Changing a helical minibinder against a DUF4783 protein

The target is a DUF4783 domain-containing protein from Chitinophagaceae, and its sequence may represent a single domain.

Target sequence: MKIRHIILPLALIFTLASFRYTYTIDEVVSAIKVGDASRMSKYFDNMVDITLKDRSYSYSRSQAEMILRDFFSNSGVKNFKVVHRGNSNESEYCVGSLATGSGEYRTTIFMRVRGDKKFLQELRFETSGN

Starting binder: SEEKRELFKEMQKIEAKMEKVMKKIKKKEKDGGDDGDAEEDKKLLKELMKKLDTLVKKLDKVFKEEDEENQ

Folding the sequences together gives this model.
Amino acid sequence: MKIRHIILPLALIFTLASFRYTYTIDEVVSAIKVGDASRMSKYFDNMVDITLKDRSYSYSRSQAEMILRDFFSNSGVKNFKVVHRGNSNESEYCVGSLATGSGEYRTTIFMRVRGDKKFLQELRFETSGN
Amino acid sequence: SEEKRELFKEMQKIEAKMEKVMKKIKKKEKDGGDDGDAEEDKKLLKELMKKLDTLVKKLDKVFKEEDEENQ
């Protein structure tokens, strides 16, 4: 009986499982840090609620990508700083600050769980008060 | 819905408070301050994190209710 050969495959499985436990919202955060609306669009739901400054609208996937691309380009994204992230059984979220050439924006990212996938439902970029 | 909007606005308010508290903690640690000086700020930060988690649970319920209404 050769138990050593079983241990090697189990170690590989644990490594893969650890990689799969990475939060999907981290992929969205990575994209925001460089202003990559196209990478974010992979995670859009059919309709995404987006708030820019003081205006909030519901957009289709393609509209949301265009709106974010224009926003990131016009504001001049420099960096994104995570303040806090968390999750429930049904959602993942991140709150943070987007630094741009036009100022800082308080940012909320809210993703919902559907089956074994997570989808962006709400994005808020609001001006920081003093 | 109006309820979702209010909950997200509350999350933004809590984020603003958390950012201020985190800056205070960072400043005290940079200036070589006593760990006790930052202890109240660290406690407040944990309370704000718990408030965010509570708001997200409320959002989960609102979205779930909307899903059931639309089906």

The 71-residue binder lays two helices across the target's strands. On helix 1, Phe8 rests against the target's Phe110, Glu122 and Arg124, while Gln12, Glu15, Ala16 and Glu19 gather around its Arg106. Helix 2 runs from the target's His84 and Tyr93 to its Phe110 and Arg112.

Every structure and outcome here comes from computation, with nothing measured in a laboratory. Each trial changes the parent sequence, meaning the best binder so far, and is compared with it.

Trial 1. What does E19H+L52Q do? Glu19 forms a salt bridge with the target's Arg106, and Leu52 lies against its His84 and Tyr93.

Result: Predicted binding is greatly reduced, and the variant cannot be placed reliably. Losing a charge pair and making a hydrophobic contact polar could both contribute.

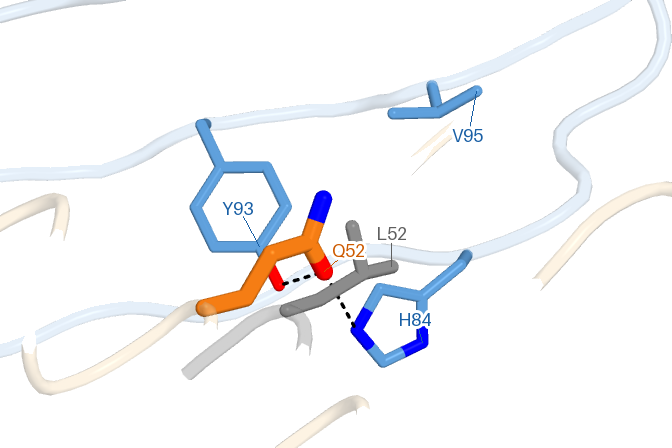
L52Q beside the target's His84, Tyr93 and Val95, with the old side chain gray, the new one orange and target residues blue. Throughout, dashed lines are the polar contacts of just the one model drawn; some don't hold up in repeat predictions, and the text doesn't count them.

Trial 2. How does M49E+D53E+V56T fare? On helix 2, Met49 touches the target's His84, Asp53 hydrogen-bonds to its Tyr93, and Val56 rests against that same ring.

Result: It underperforms badly in silico, with no dependable pose. These aromatic rings may favor hydrophobic neighbors over glutamate and threonine.

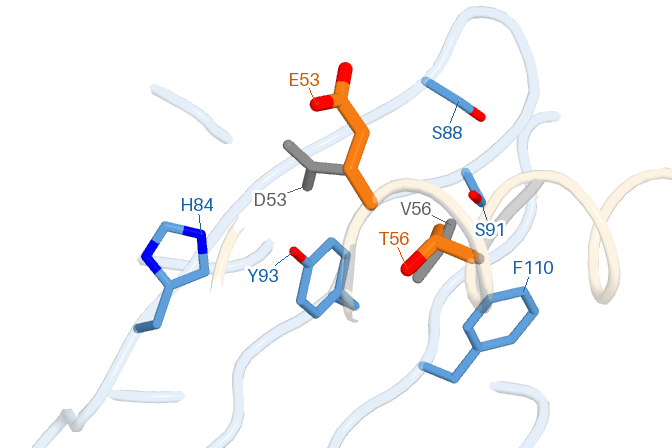
V56T and D53E, overlaid on the parent's pose, near the target's His84 and Tyr93.

Trial 3. What follows from M11T+D60W? Met11 contacts the target's Tyr93, while Asp60 hydrogen-bonds to its Ser88 and Ser91.

Result: Predicted binding falls steeply, leaving the placement uncertain. Threonine may not reach the tyrosine, and tryptophan may be too bulky beside the serines.

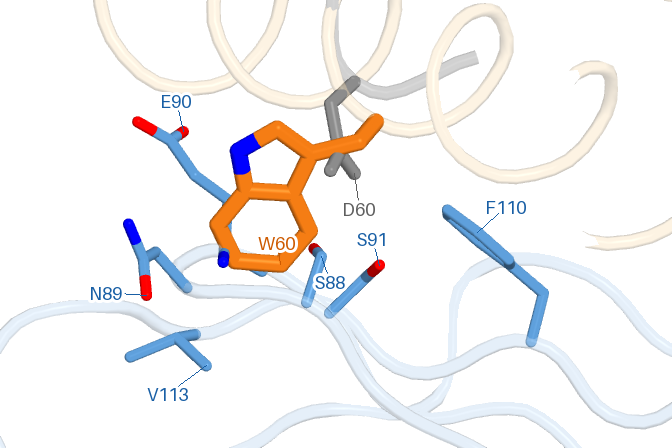
D60W, overlaid on the parent's pose, near the target's Ser88, Glu90 and Ser91.

Trial 4. What about Q12N+E15G+D60N? Gln12 hydrogen-bonds to the target's Thr108, Glu15 to its Gly96 backbone, and Asp60 to its Ser88 and Ser91.

Result: The variant underperforms by a wide margin and has no reliable pose. Several hydrogen-bonding side chains change together, so the cause cannot be isolated.

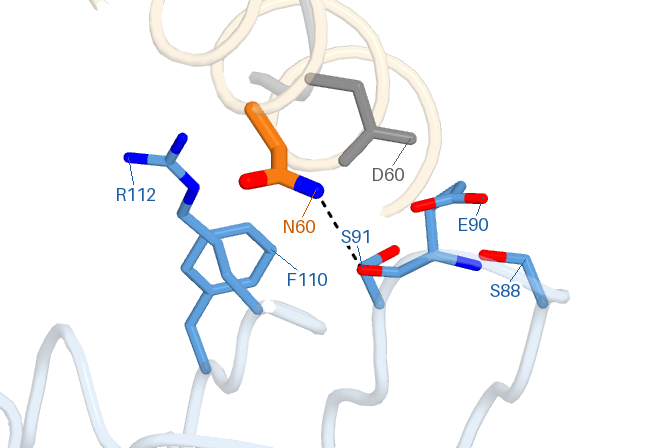
D60N beside the target's Ser88, Glu90 and Ser91.

Trial 5. How does V56I+F63Y compare? Val56 meets the target's Tyr93, and Phe63, farther along helix 2, meets its Phe110 and Arg112.

Result: Predicted binding is reduced, and the arrangement is uncertain. Both side chains grow slightly, and one may crowd its site.

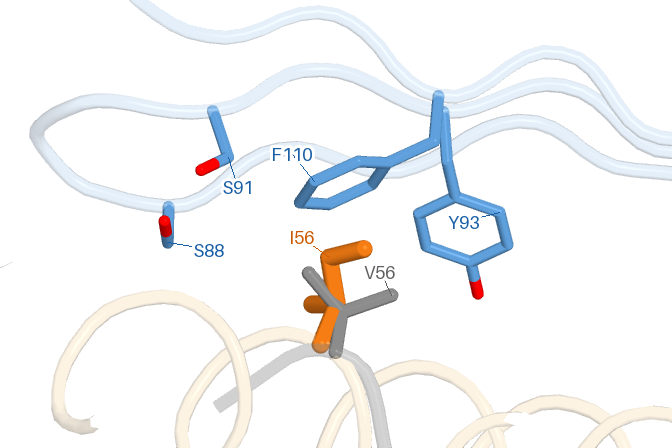
V56I beside the target's Tyr93 and Phe110.

Trial 6. What happens with V56D+D67W? Val56 sits against the target's Tyr93, and Asp67 makes a salt bridge with its Arg112.

Result: A large drop in predicted binding follows, without a trustworthy pose. Burying a charge against the ring is probably costly, and tryptophan cannot form the salt bridge.

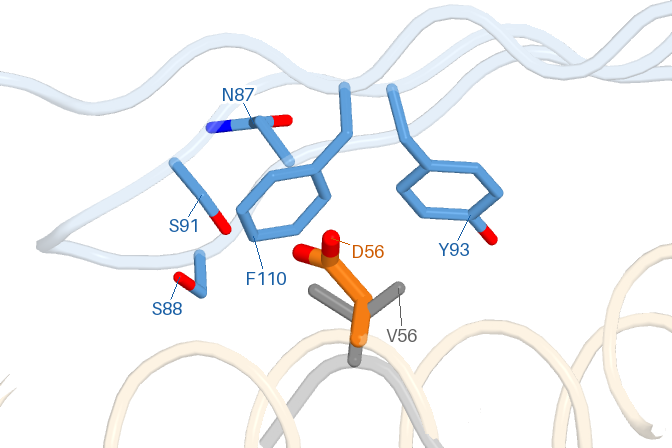
V56D, overlaid on the parent's pose, near the target's Ser91, Tyr93 and Phe110.

Trial 7. What is the effect of Q12E+E19D? Gln12 hydrogen-bonds to the target's Thr108 and touches its Glu126, while Glu19 pairs with its Arg106.

Result: The pair underperforms in silico and cannot be positioned with confidence. Glu12 may repel the target's Glu126, and the shorter Asp19 may reach the arginine less easily.

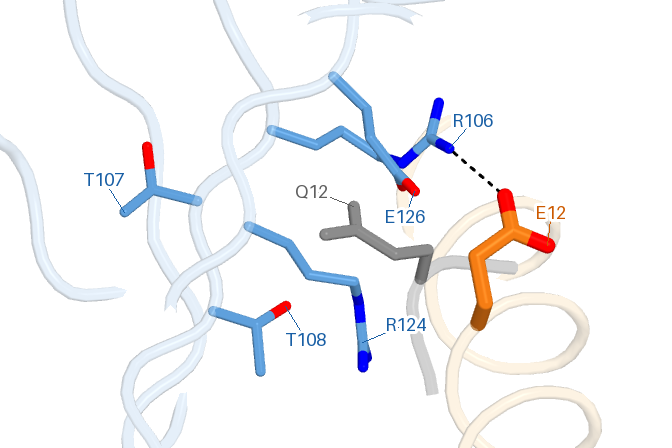
Q12E beside the target's Arg106, Thr108 and Glu126.

Trial 8. Where does A16G+V56I lead? Ala16 touches the target's Arg106, and Val56 its Tyr93.

Result: Predicted binding is sharply reduced, with no settled pose. V56I also appears in trial 5, which casts suspicion on it, though glycine could loosen helix 1.

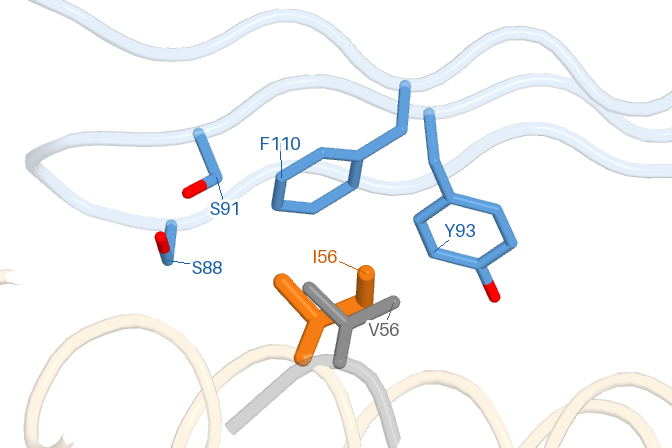
V56I among the target's Ser88, Ser91, Tyr93 and Phe110.

Trial 9. How does F8L+M11Y+D53E perform? Phe8 lies against the target's Phe110, Glu122 and Arg124, while Met11 and Asp53 both meet its Tyr93.

Result: It falls far behind the parent sequence in silico, and its position is unresolved. Leucine gives up a broad aromatic face, and the other changes may crowd the target's tyrosine.

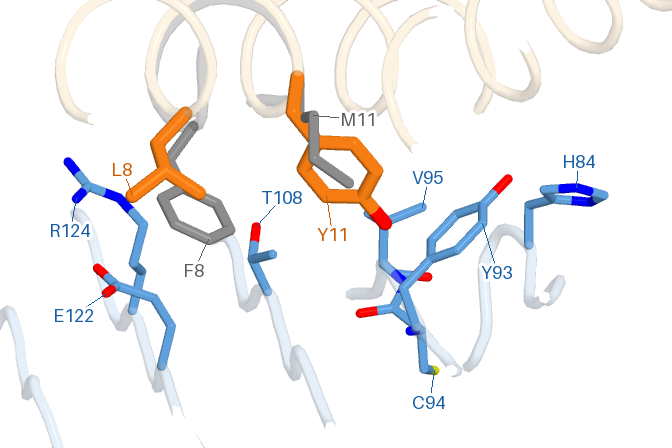
F8L and M11Y, overlaid on the parent's pose, near the target's Tyr93, Glu122 and Arg124.

Trial 10. What does E15R+D60K bring? Glu15 contacts the target's Val95, Gly96 and Arg106, and Asp60 sits by its Ser88, Glu90 and Ser91.

Result: Predicted binding is much reduced, and no credible pose emerges. Both charges are reversed, and Arg15 may be repelled by the target's Arg106.

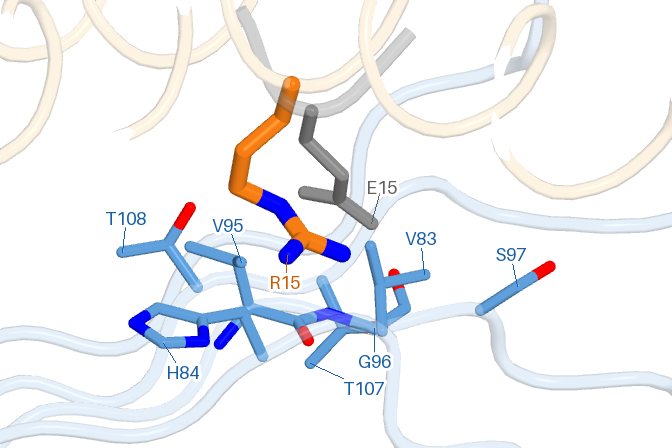
E15R, overlaid on the parent's pose, near the target's Val95, Gly96 and Ser97.

Trial 11. What comes of K4R+R5H+E15I? On helix 1, Lys4 grazes the target's Asp49, Arg5 has no lasting contact, and Glu15 lies by its Val95 and Arg106, hydrogen-bonded to its Gly96 backbone.

Result: Predicted binding is improved, and this becomes the parent sequence. Arg4 forms a salt bridge with the target's Asp49, His5 brushes its Arg124, and Ile15 still meets its Val95 and Arg106. Gln12 gains a hydrogen bond to the target's Glu126. The new bridge may help, as may removing a charge beside the valine.

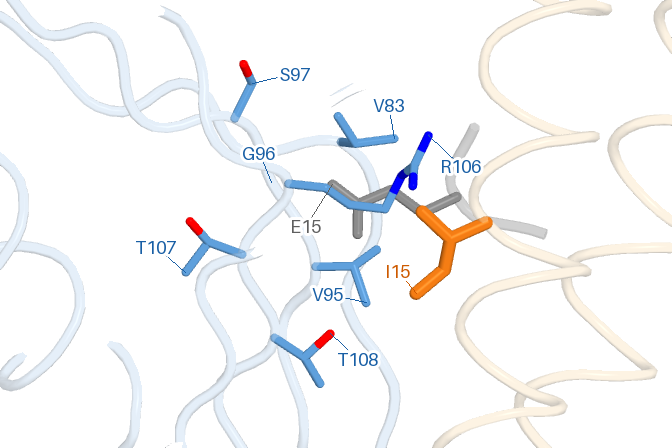
E15I beside the target's Val95, Gly96 and Arg106.

Trial 12. How does R4N+F63H fare? Arg4 pairs with the target's Asp49, and Phe63 contacts its Phe110, Arg112 and Gln121.

Result: Predicted binding is about unchanged, so the parent sequence stays. Asn4 loses the bridge, and His63 retains only the target's Arg112. New hydrogen bonds, from Glu19 to the target's Ser128 and Asp53 to its His84, may compensate.

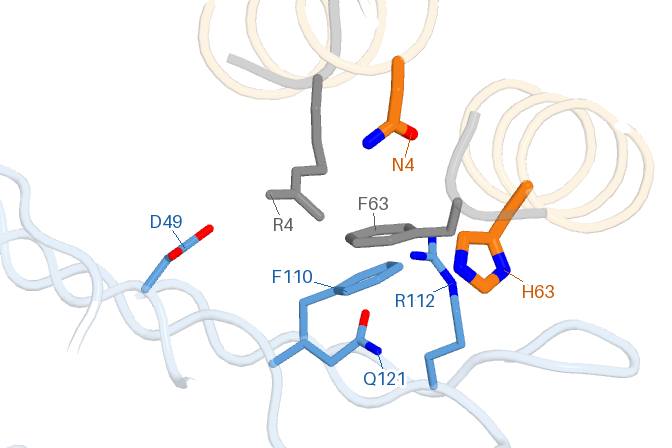
F63H and R4N near the target's Asp49, Phe110 and Arg112.

Trial 13. What about F8Y+E19Q? Phe8 rests on the target's Phe110, Glu122 and Arg124, and Glu19 pairs with its Arg106.

Result: The variant underperforms severely in silico, with no reliable placement. Glutamine removes the charge pairing, and the added hydroxyl may fit poorly at position 8.

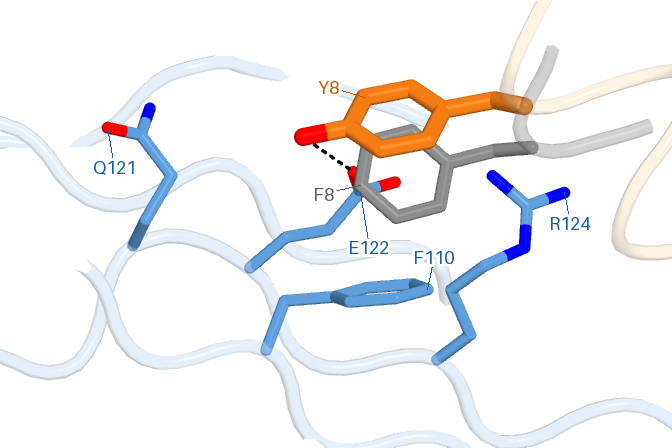
F8Y beside the target's Phe110, Glu122 and Arg124.

Trial 14. What happens with H5W+E19Y+L52I? His5 brushes the target's Arg124, Glu19 pairs with its Arg106, and Leu52 touches its Tyr93.

Result: Predicted binding is reduced. Trp5 finds no stable partner, while Ile52 keeps the tyrosine contact. Tyr19 hydrogen-bonds to the target's Glu104 and lies against its Arg106 and Ser128. The salt bridges from binder positions 4 and 19 both disappear, which may outweigh those gains.

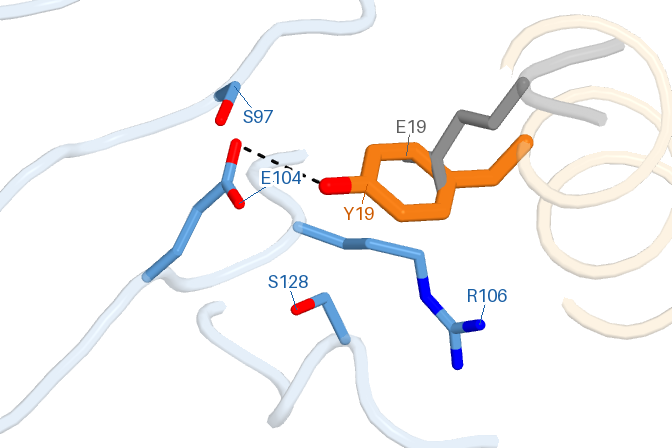
E19Y beside the target's Glu104, Arg106 and Ser128.

Trial 15. How does I15G+F63Y compare? Ile15 contacts the target's Val95 and Arg106, and Phe63 its Phe110, Arg112 and Gln121.

Result: It strongly outperforms the parent sequence in silico and replaces it. Tyr63 keeps the same partners, while Gly15 only skims the target's Val83 and Val95. Phe8 now reaches the target's Thr108, and hydrogen bonds form from His5 to its Arg124 and from Gln12 to its Arg106 backbone. Removing a side chain may let helix 1 settle closer. Yet Gly15 and Tyr63 each appear in an earlier losing combination, so context matters and neither earns sole credit.

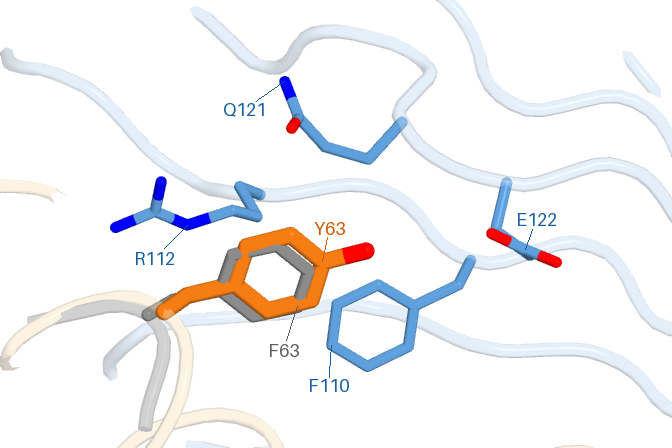
F63Y beside the target's Phe110, Arg112 and Gln121.

Trial 16. What does R4Q+L52Y do? Arg4 pairs with the target's Asp49, and Leu52 lies against its His84 and Tyr93.

Result: Predicted binding drops heavily. Gln4 loses steady contact, while Tyr52 keeps the old partners and adds the target's Val95. Met11 leaves the target's Tyr93, and the hydrogen bonds gained in trial 15 vanish. The larger ring may displace helix 1; losing the bridge is a less convincing explanation, given trial 12.

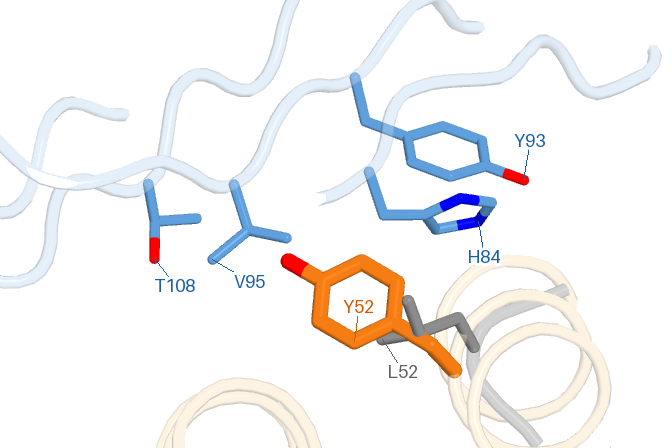
L52Y beside the target's His84, Tyr93 and Val95.

Trial 17. What follows from D53K+D60L? Asp53 hydrogen-bonds to the target's Tyr93, and Asp60 to its Ser88 and Ser91, close to its similarly charged Glu90.

Result: The variant roughly ties in silico and is not kept. Lys53 hardly reaches the tyrosine, but Leu60 nestles against the target's Glu90, Ser91, Phe110 and Arg112, and Asp67 gains a bridge to its Arg114. Added hydrophobic contact and relief from repulsion may offset the lost hydrogen bonds, including Gln12's to the target's Thr108.

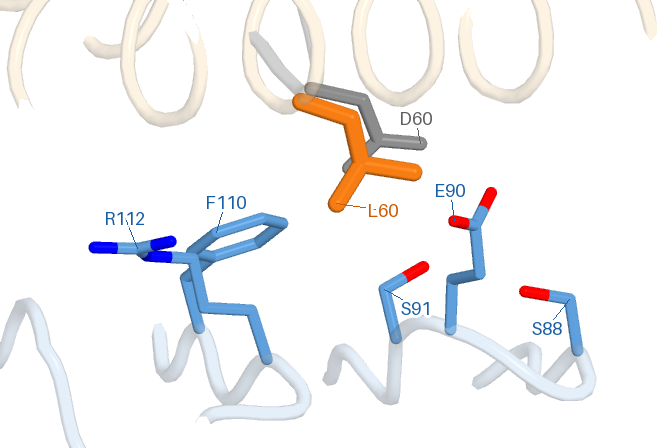
D60L beside the target's Glu90, Ser91, Phe110 and Arg112.

Trial 18. How does R4Y+D67E perform? Arg4 and Asp67 form salt bridges with the target's Asp49 and Arg112, respectively.

Result: Predicted binding is far weaker, and the pose is uncertain. Tyrosine's bulk or glutamate's extra length could be responsible, but there are no dependable contacts to tell.

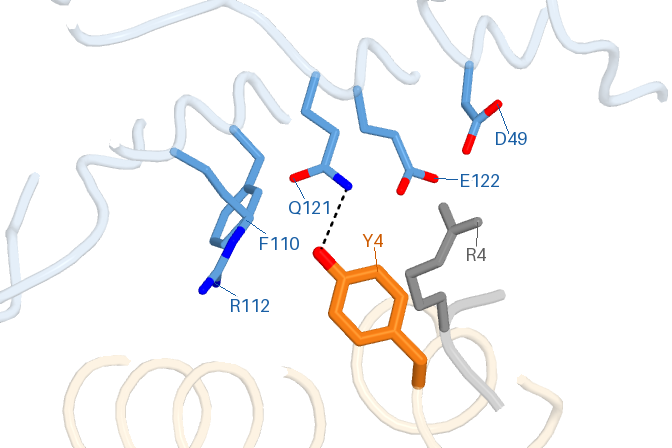
R4Y near the target's Asp49, Arg112 and Glu122.

Trial 19. What is the effect of A16D+M22Q? Ala16 touches the target's Arg106, and Met22 rests against its Val83.

Result: Predicted binding is improved, and both changes are kept. Asp16 joins Glu19 in pairing with the target's Arg106, while Gln22 hydrogen-bonds to its Val83 backbone. Both offer complementary polar groups, so either could account for the gain.

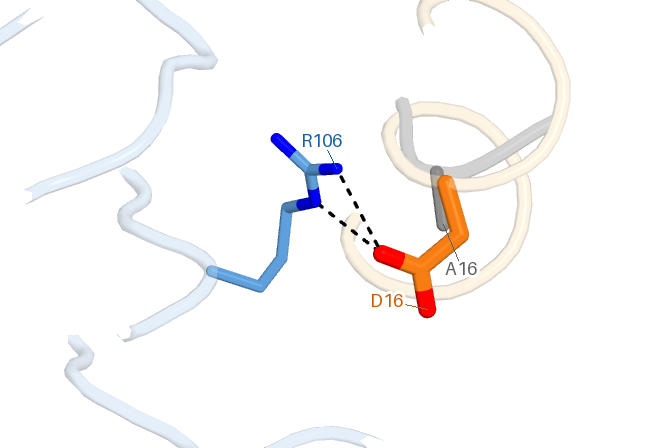
A16D beside the target's Arg106.

The best design overall comes from trial 19 and carries K4R+R5H+E15G+A16D+M22Q+F63Y. It far outperforms the start in silico, with a confidently predicted interface.

Final binder: SEERHELFKEMQKIGDKMEKVQKKIKKKEKDGGDDGDAEEDKKLLKELMKKLDTLVKKLDKVYKEEDEENQ

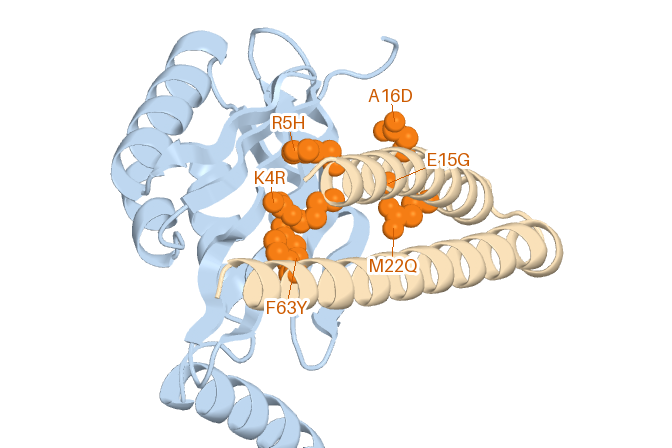
The final complex, with the target pale blue, the binder pale orange and side chains that differ from the start as orange spheres.

What does this target want from a binder? The predictions favor a hydrophobic center, with Phe8, Leu59 and Tyr63 around the target's Phe110, and Met11, Met18, Met49, Leu52 and Val56 covering its His84 and Tyr93. Around that center they favor matched charges: Asp16 and Glu19 for the target's Arg106, Asp67 for its Arg112, and Arg4 for its Asp49, although that last bridge is lost without a net cost in one combination.

They also favor hydrogen-bonding side chains at binder positions 5, 12 and 22, facing the target's Arg124, its Thr108 and Glu126, and its Val83 backbone, respectively. Position 15 does best as glycine when accompanied by Tyr63. Position 60 takes aspartate or, together with Lys53, leucine.

The predictions argue against polar or larger residues at binder positions 52 and 56, positive charge at 15, and replacing Phe8, Met11, Gln12 or Glu19. Every trial combines changes, so these preferences for individual positions remain inferences.